# Minibinder variants against VapC

The target is the tRNA(fMet)-specific endonuclease VapC from Eubacteriales.

Target sequence: MKSNYICLDTSVFVKVLVEEEDSDKATSLMKNIIQSGQLIVLPSFAWAEVGTVLRKKRRRKELAIQEADDFWLEFRQFPGVEYLSDELLMDRAWKISRYFDMPTLYDAAFLAVAEIVKERTGEICEFWTADQRLVDQLNGRKDYVRWLKE

Starting binder sequence: EKVIVSFESENGKLRIIAERIDGKPYVDVELEHKDPKIRRLARKISIMALVYMISGHPIYEGYKQLALDYIKSLVEKIKELGEPSITLEVEED

Backbone model:
């Protein structure tokens, strides 16, 4: 039976909003999430990451002004998104970043969401990313991590 | 209950059918079009059509009207991009 929870890297979520390489794969993943009734659980700063990507694309003129506004609204209204802002998330992200010697906590926070959701619910929470560097850095040591490209 | 979005023209075709089969939501998509903006909008319609069809889930059930309203707005954008024959049909139980 498929889990009720999933976590998506910003790299994946943006591909649902904006036409990019592998947007077809991100769209298929999102359809599967919705069809299965899964809840998307994210770290509380994730909205800032999505917004930052959209702002950068607008500033580089990859998006029209109205397109960036539309995609921001689409994200803000996207169904099935919940944010986790527990203090255990902070400490878990710190431990993960230290173990893998990460330069920031942002990637580690997504991993921490997946781990805390599993600890609290008993259900595996997959974490999907399109970031090959992150997948390589983890080196298969987190069995809940999925790479969008395969 | 069923949502059907479709058009056919010299520039391409779209057929999205979302429905419940044995209580579970499904969407079928046939899409060919030269304009990547129209392909992106069609993709978003297919996602929202699935949201519209889901039932019994406390989170998604609250988004049913939002999904339909968004589908309608995306259909209007496709009309403005040069596919005025696009239609939206919502069959209720």
């Amino acid at each position: 039976m498929k889990s009720n929870y999933i976590c998506l890297d910003t790299s994946v979520f943006v591909k649902v909003l904006v036409e990019e390489e592998d947007s077809d794969k991100a769209t298929s993943l999102m359809k599967n999430i919705i069809q299965s009734g899964q809840l998307i659980v994210l770290p509380s700063f994730a909205w800032a990451e999505v917004g930052t990507v959209l702002r950068k694309k607008r500033r580089r003129k990859e998006l029209a002004i109205q397109e960036a506004d539309d995609f921001w609204l689409e994200f803000r209204q996207f169904p099935g998104v919940e944010y986790l802002s527990d203090e255990l998330l902070m400490d878990r992200a710190w431990k993960i970043s230290r173990y893998f010697d990460m330069p920031t906590l942002y990637d580690a926070a997504f991993l921490a969401v997946a781990e805390i959701v599993k600890e609290r619910t008993g259900e595996i929470c997959e974490f999907w990313t399109a970031d090959q560097r992150l997948v390589d850095q983890l080196n298969g040591r987190k069995d809940y991590v999925r790479w969008l490209k395969e | 209950e069923k949502v059907i979005v479709s058009f056919e023209s010299e520039n391409g075709k779209l057929r999205i059918i979302a429905e419940r089969i044995d209580g579970k939501p499904y969407v079928d998509v046939e899409l060919e079009h030269k304009d990547p903006k129209i392909r992106r909008l069609a993709r978003k319609i297919s996602i929202m059509a699935l949201v519209y069809m889901i039932s019994g889930h406390p989170i998604y059930e609250g988004y049913k009207q939002l999904a339909l309203d968004y589908i309608k707005s995306l259909v209007e954008k496709i009309k403005e991009l040069g596919e005025p024959s696009i239609t939206l049909e919502v069959e209720e139980d």

All structures and binding outcomes described here are computed predictions, not measurements.

## 1. Arg40Leu + Lys44Leu

With Arg40Leu + Lys44Leu in the binder's first helix, predicted affinity decreases. Arg40 and Lys44 form salt bridges with target Glu67 and Glu74, respectively, which leucines cannot do. Leu40 instead lies against target Leu17, Val18 and Phe71, Leu44 makes little contact, and binder Lys37 takes over the Glu67 bridge. Neither substitution can be blamed alone, and the starting design remains the baseline.

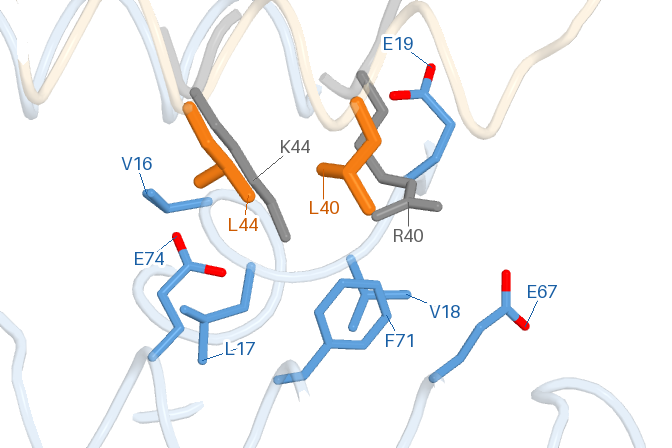
Arg40Leu + Lys44Leu near target Leu17, Glu67 and Glu74, with old side chains gray, new ones orange and target residues blue. Throughout, dashed lines are the polar contacts of just the one model drawn; a bond that most other predictions lack is treated as absent in the text.

## 2. Lys44Gly + Tyr63Ile

The Lys44Gly + Tyr63Ile mutant is a far poorer predicted binder and is dropped. In the baseline, Lys44 engages target Leu17 and Glu74, and Tyr63, in the second helix, meets target Pro79. The mutant cannot be placed reliably on the target, so its contacts are unknown. Glycine may destabilize the first helix, but its effect is not isolated.

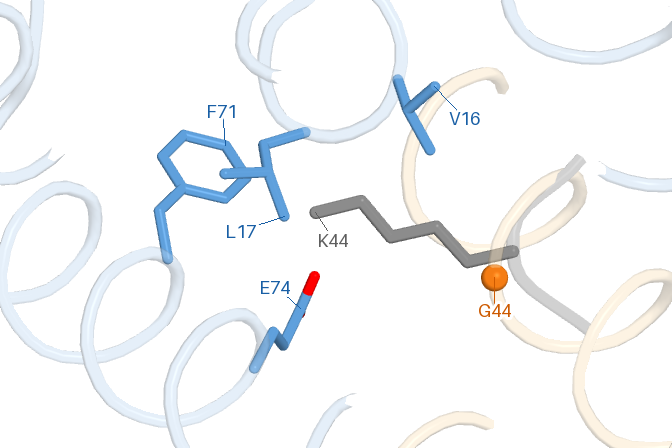
Lys44Gly with target Val16, Leu17, Phe71 and Glu74.

## 3. Ile59Val

Ile59Val is computed to be favorable and enters the baseline. Both side chains reach target Leu39 from the loop between the binder's helices, so the smaller valine appears sufficient for this hydrophobic contact. Binder Arg40 also gains contact with target Val18, but the contacts do not clearly explain the improvement.

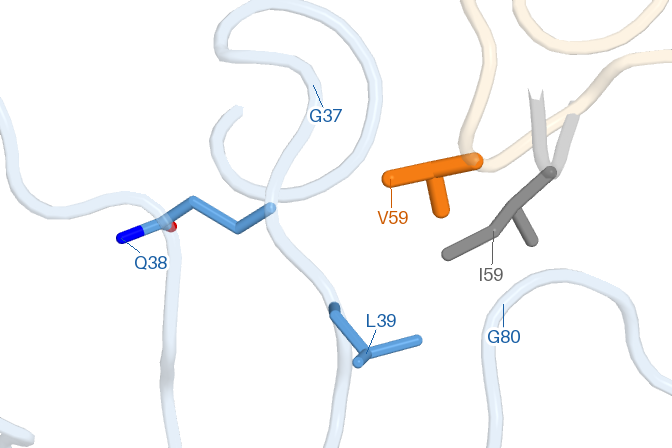
Ile59Val beside target Gly37, Gln38 and Leu39.

## 4. Val59Lys

Val59Lys is expected to give a weaker binder, so valine stays. Lysine keeps the contact with target Leu39 and adds a salt bridge to target Glu82. That pairing may not repay the cost of confining a flexible, charged side chain beside a leucine.

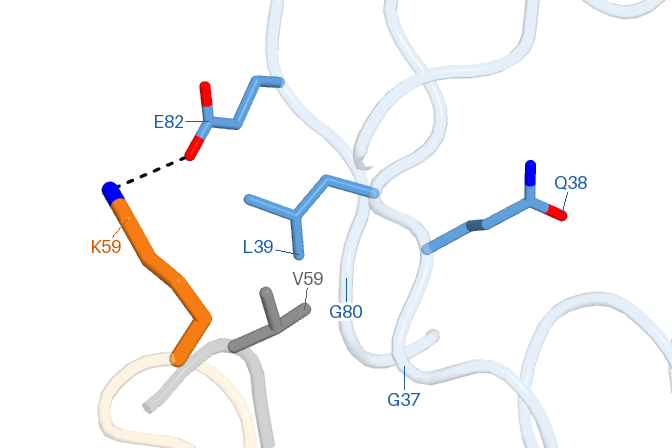
Val59Lys near target Leu39 and Glu82.

## 5. Arg40Glu + Arg43Asn

Arg40Glu + Arg43Asn leaves predicted affinity about the same and is not carried forward. Position 40 trades its salt bridge with target Glu67 for a like-charge approach, while gaining a hydrogen bond to the backbone of target Glu19. One helical turn along, Asn43 loses arginine's bridge to Glu19 but still touches target Thr27. Binder Met48 gains contact with target Phe78, and the gains and losses may cancel.

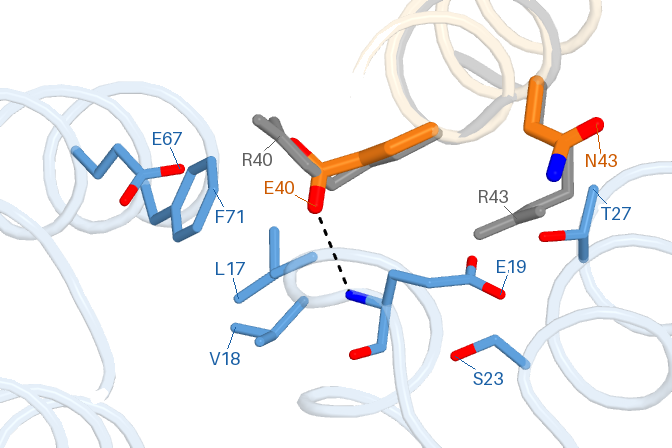
Arg40Glu + Arg43Asn among target Glu19, Thr27, Glu67 and Phe71.

## 6. Pro25His + Pro36Asn + Tyr63Phe

Predicted affinity decreases sharply with Pro25His + Pro36Asn + Tyr63Phe, and the baseline stands. In the binder's third strand, His25 retains the backbone hydrogen bond to target Gln35. Asn36, like the proline, only grazes target Glu19, and Phe63 still rests on target Pro79. Binder Val27 loses target Lys31, while binder Ile54 gains Gln35. These modest shifts do not explain so large a drop.

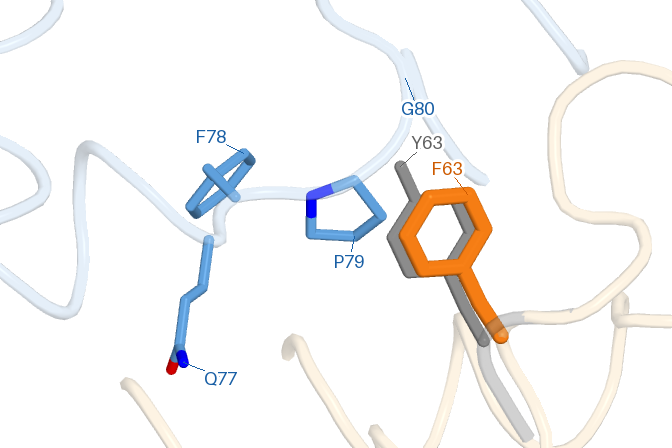
Tyr63Phe beside target Gln77, Phe78 and Pro79.

## 7. Val51Ala

Val51Ala is computed to be highly unfavorable and is rejected. From the first helix, valine fits against target Ile34 and Pro79, which alanine scarcely reaches. Trimming the branched side chain probably leaves a gap in this hydrophobic part of the interface.

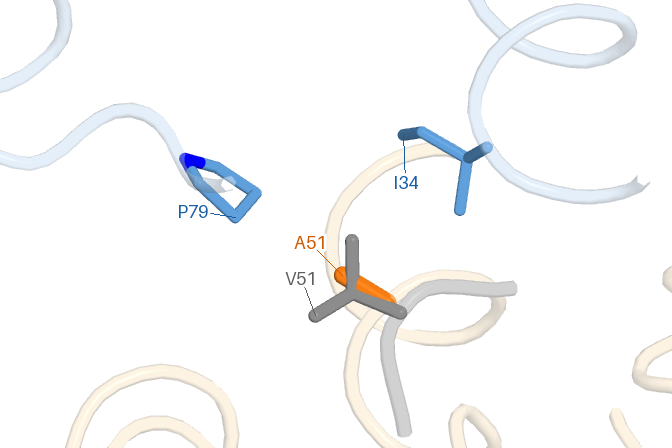
Val51Ala with target Ile34 and Pro79.

## 8. Lys44Leu

Lys44Leu alone gives a better predicted binder, which becomes the baseline. Leucine only brushes target Val16 and Glu74, giving up lysine's salt bridge to Glu74 and hydrogen bond to the target Leu17 backbone. Binder Arg40 leaves target Glu67 and Val18 to take over both interactions, and binder Arg39 pairs with target Glu19. This compensation may explain the contrast with mutant 1, which lacks Arg40.

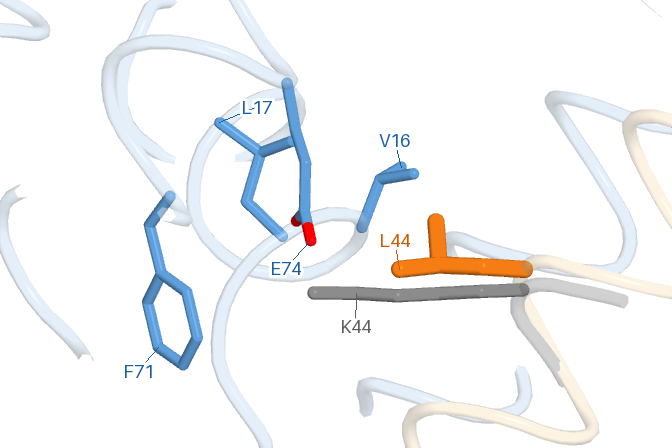
Lys44Leu near target Val16, Leu17 and Glu74.

## 9. Arg43Asn + Leu74Phe

Predicted affinity increases with Arg43Asn + Leu74Phe, and both are kept. Asn43 stays against target Thr27 but loses arginine's hydrogen bond to it and the bridge to target Glu19. In the second helix, Phe74 leans on target Glu74, which leucine hardly reaches. Binder Leu66 and Tyr70 gain interactions with target Gln77, and binder Pro36 with Glu19. A closer fit along the second helix may help, though neither substitution is isolated.

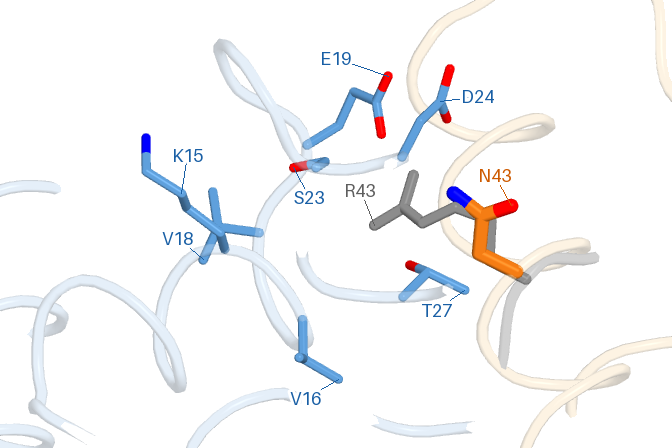
Arg43Asn near target Glu19, Ser23 and Thr27.

## 10. Val59His + Leu66Asn

Val59His + Leu66Asn yields a poorer predicted binder and is set aside. His59 keeps the contact with target Leu39 and adds hydrogen bonds to the target backbone at Gly37 and Leu39. Asn66, however, loses leucine's steady contact with target Gln77, and binder Pro36 parts from target Glu19. Lost packing or the cost of stripping water from histidine could outweigh the new bonds.

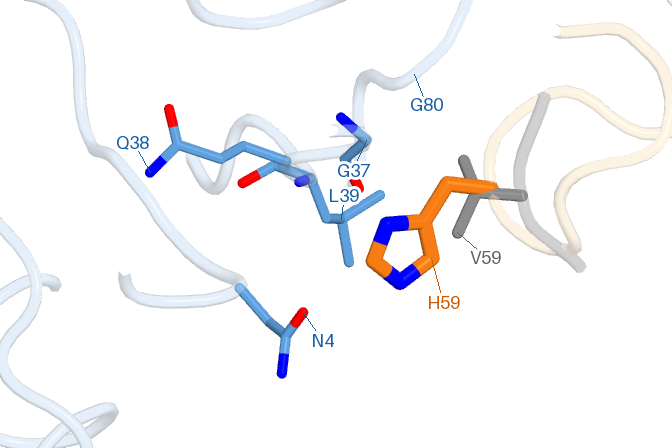
Val59His beside target Gly37, Gln38 and Leu39.

## 11. Leu66Arg + Tyr70Ile

The second-helix pair Leu66Arg + Tyr70Ile is computed to be unfavorable, leaving the baseline unchanged. Arg66 preserves contact with target Gln77. Tyr70 lies across target Glu74 and Gln77 and hydrogen-bonds to the latter, whereas Ile70 only skims Gln77. Losing the ring's reach and its hydroxyl is a plausible cause, although arginine may contribute.

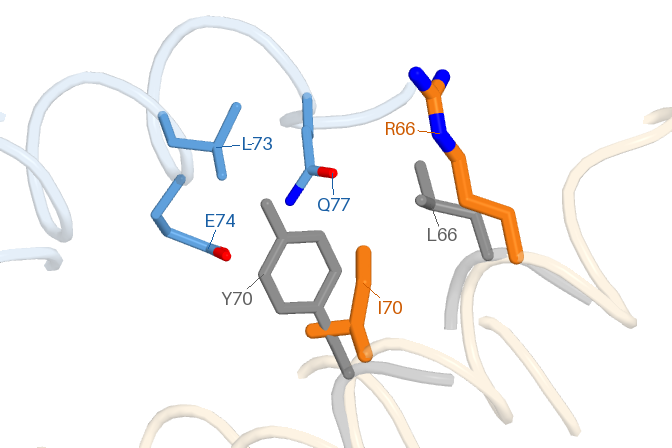
Leu66Arg + Tyr70Ile with target Leu73, Glu74 and Gln77.

## 12. Pro25Ala + Leu44Lys + Ile54Met

The Pro25Ala + Leu44Lys + Ile54Met mutant is expected to be a stronger binder and is the new baseline. Ala25 keeps the backbone hydrogen bond to target Gln35, and Met54, in the first helix, extends isoleucine's contact with target Ile34 to include Gln35. Lys44 recovers its bonds to target Leu17 and Glu74, while binder Arg40 shifts toward target Val16, Val18 and Glu19. The credit cannot be divided, particularly since the reverse substitution at 44 is favorable in mutant 8.

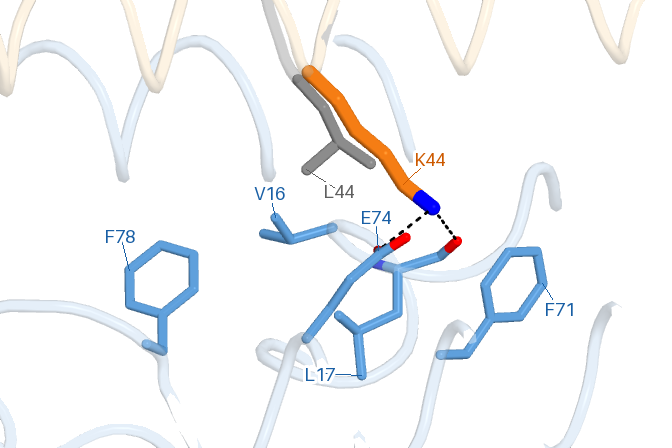
Leu44Lys near target Leu17, Glu74 and Phe78.

## 13. Lys37Arg + Ile47Leu

Lys37Arg + Ile47Leu, both in the first helix, is computed to be roughly neutral and is not adopted. Arg37 loses lysine's salt bridge to target Glu67. Leu47 keeps target Thr27 and Met30 but exchanges Phe78 for Lys31 and Ile34. This packing may offset the missing bridge and the hydrogen bonds lost by binder Ser46 and Tyr60.

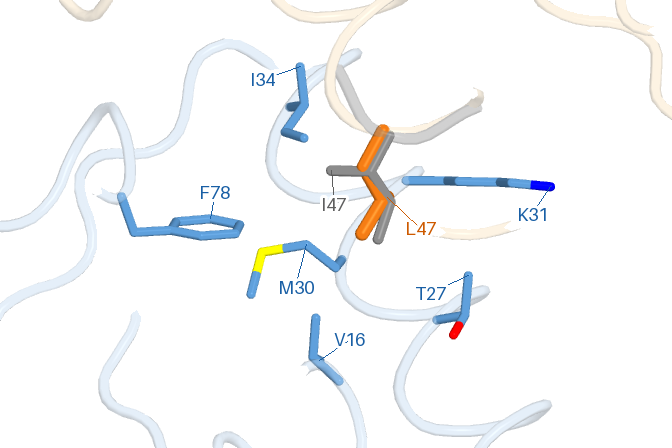
Ile47Leu among target Thr27, Met30, Lys31, Ile34 and Phe78.

## 14. Leu50Val + Tyr60Lys

With Leu50Val + Tyr60Lys, predicted affinity decreases, and neither is retained. In the first helix, Val50 still meets target Lys31, Ile34 and Gln35. In the loop, Tyr60 covers target Ile34 and Pro79 and hydrogen-bonds to the Gln38 backbone, but Lys60 finds no lasting partner. Binder Val27 and Met48 also lose contacts. Lysine probably suits this hydrophobic patch poorly, though the shorter Val50 may share the blame.

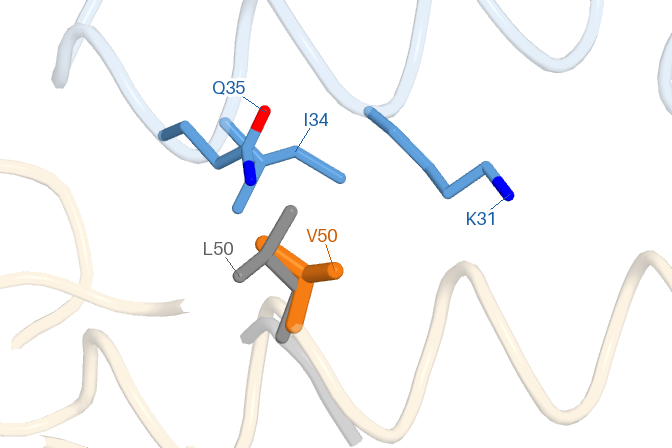
Leu50Val beside target Lys31, Ile34 and Gln35.

## 15. Tyr63Thr

Predicted affinity is essentially unchanged by Tyr63Thr, so the baseline keeps tyrosine. Threonine maintains the contact with target Pro79, although binder Tyr60 loses its hydrogen bond to target Gln38. An aromatic ring therefore seems dispensable at position 63.

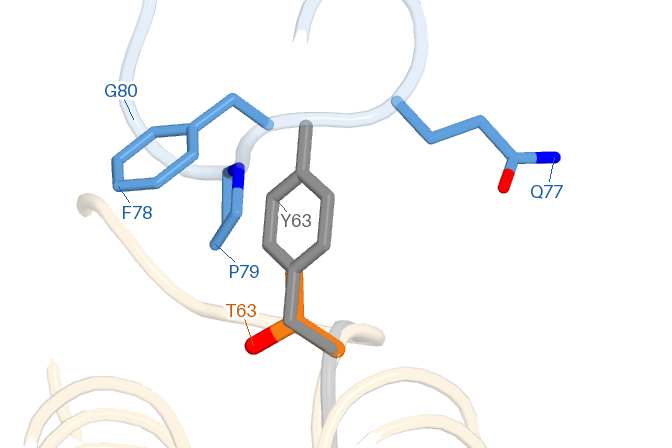
Tyr63Thr near target Phe78, Pro79 and Gly80.

## Final design and target preferences

Mutant 12 is the best overall and a far better predicted binder than the start, from which it differs by Pro25Ala + Arg43Asn + Ile54Met + Ile59Val + Leu74Phe. Its interface is modelled with confidence.

Final binder sequence: EKVIVSFESENGKLRIIAERIDGKAYVDVELEHKDPKIRRLANKISIMALVYMMSGHPVYEGYKQLALDYIKSFVEKIKELGEPSITLEVEED

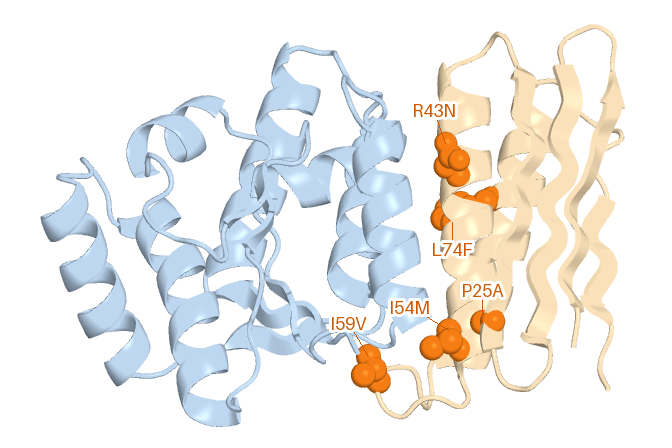
The final complex, with the target pale blue, the binder pale orange and side chains that differ from the start as orange spheres.

The predictions favor hydrophobic coverage of target Met30, Ile34, Phe78 and Pro79, supplied by binder positions 47, 48, 50, 51, 54 and 60. The clearest evidence is at 51, where valine far outperforms alanine. Beside target Leu39, compact Val59 is preferred to isoleucine or lysine. Binder Leu50, Tyr60, Leu66 and Tyr70 appear worth keeping, as do Met54 and Phe74, though all are judged only in combinations. Position 63 accepts tyrosine or threonine.

Around this core, the final model pairs binder Lys37, Arg40, Lys44 and Lys77 with target Glu67, Glu19, Glu74 and Asp70, respectively. Individual bridges seem negotiable: position 43 accepts asparagine, and 44 accepts leucine when Arg40 can step in.

The predictions argue against shrinking binder Val51, placing leucine at both 40 and 44, or putting lysine at 59 and probably 60. They also strongly disfavor Lys44Gly + Tyr63Ile and Pro25His + Pro36Asn + Tyr63Phe, for unresolved reasons. An added salt bridge or hydrogen bond does not by itself ensure higher predicted affinity.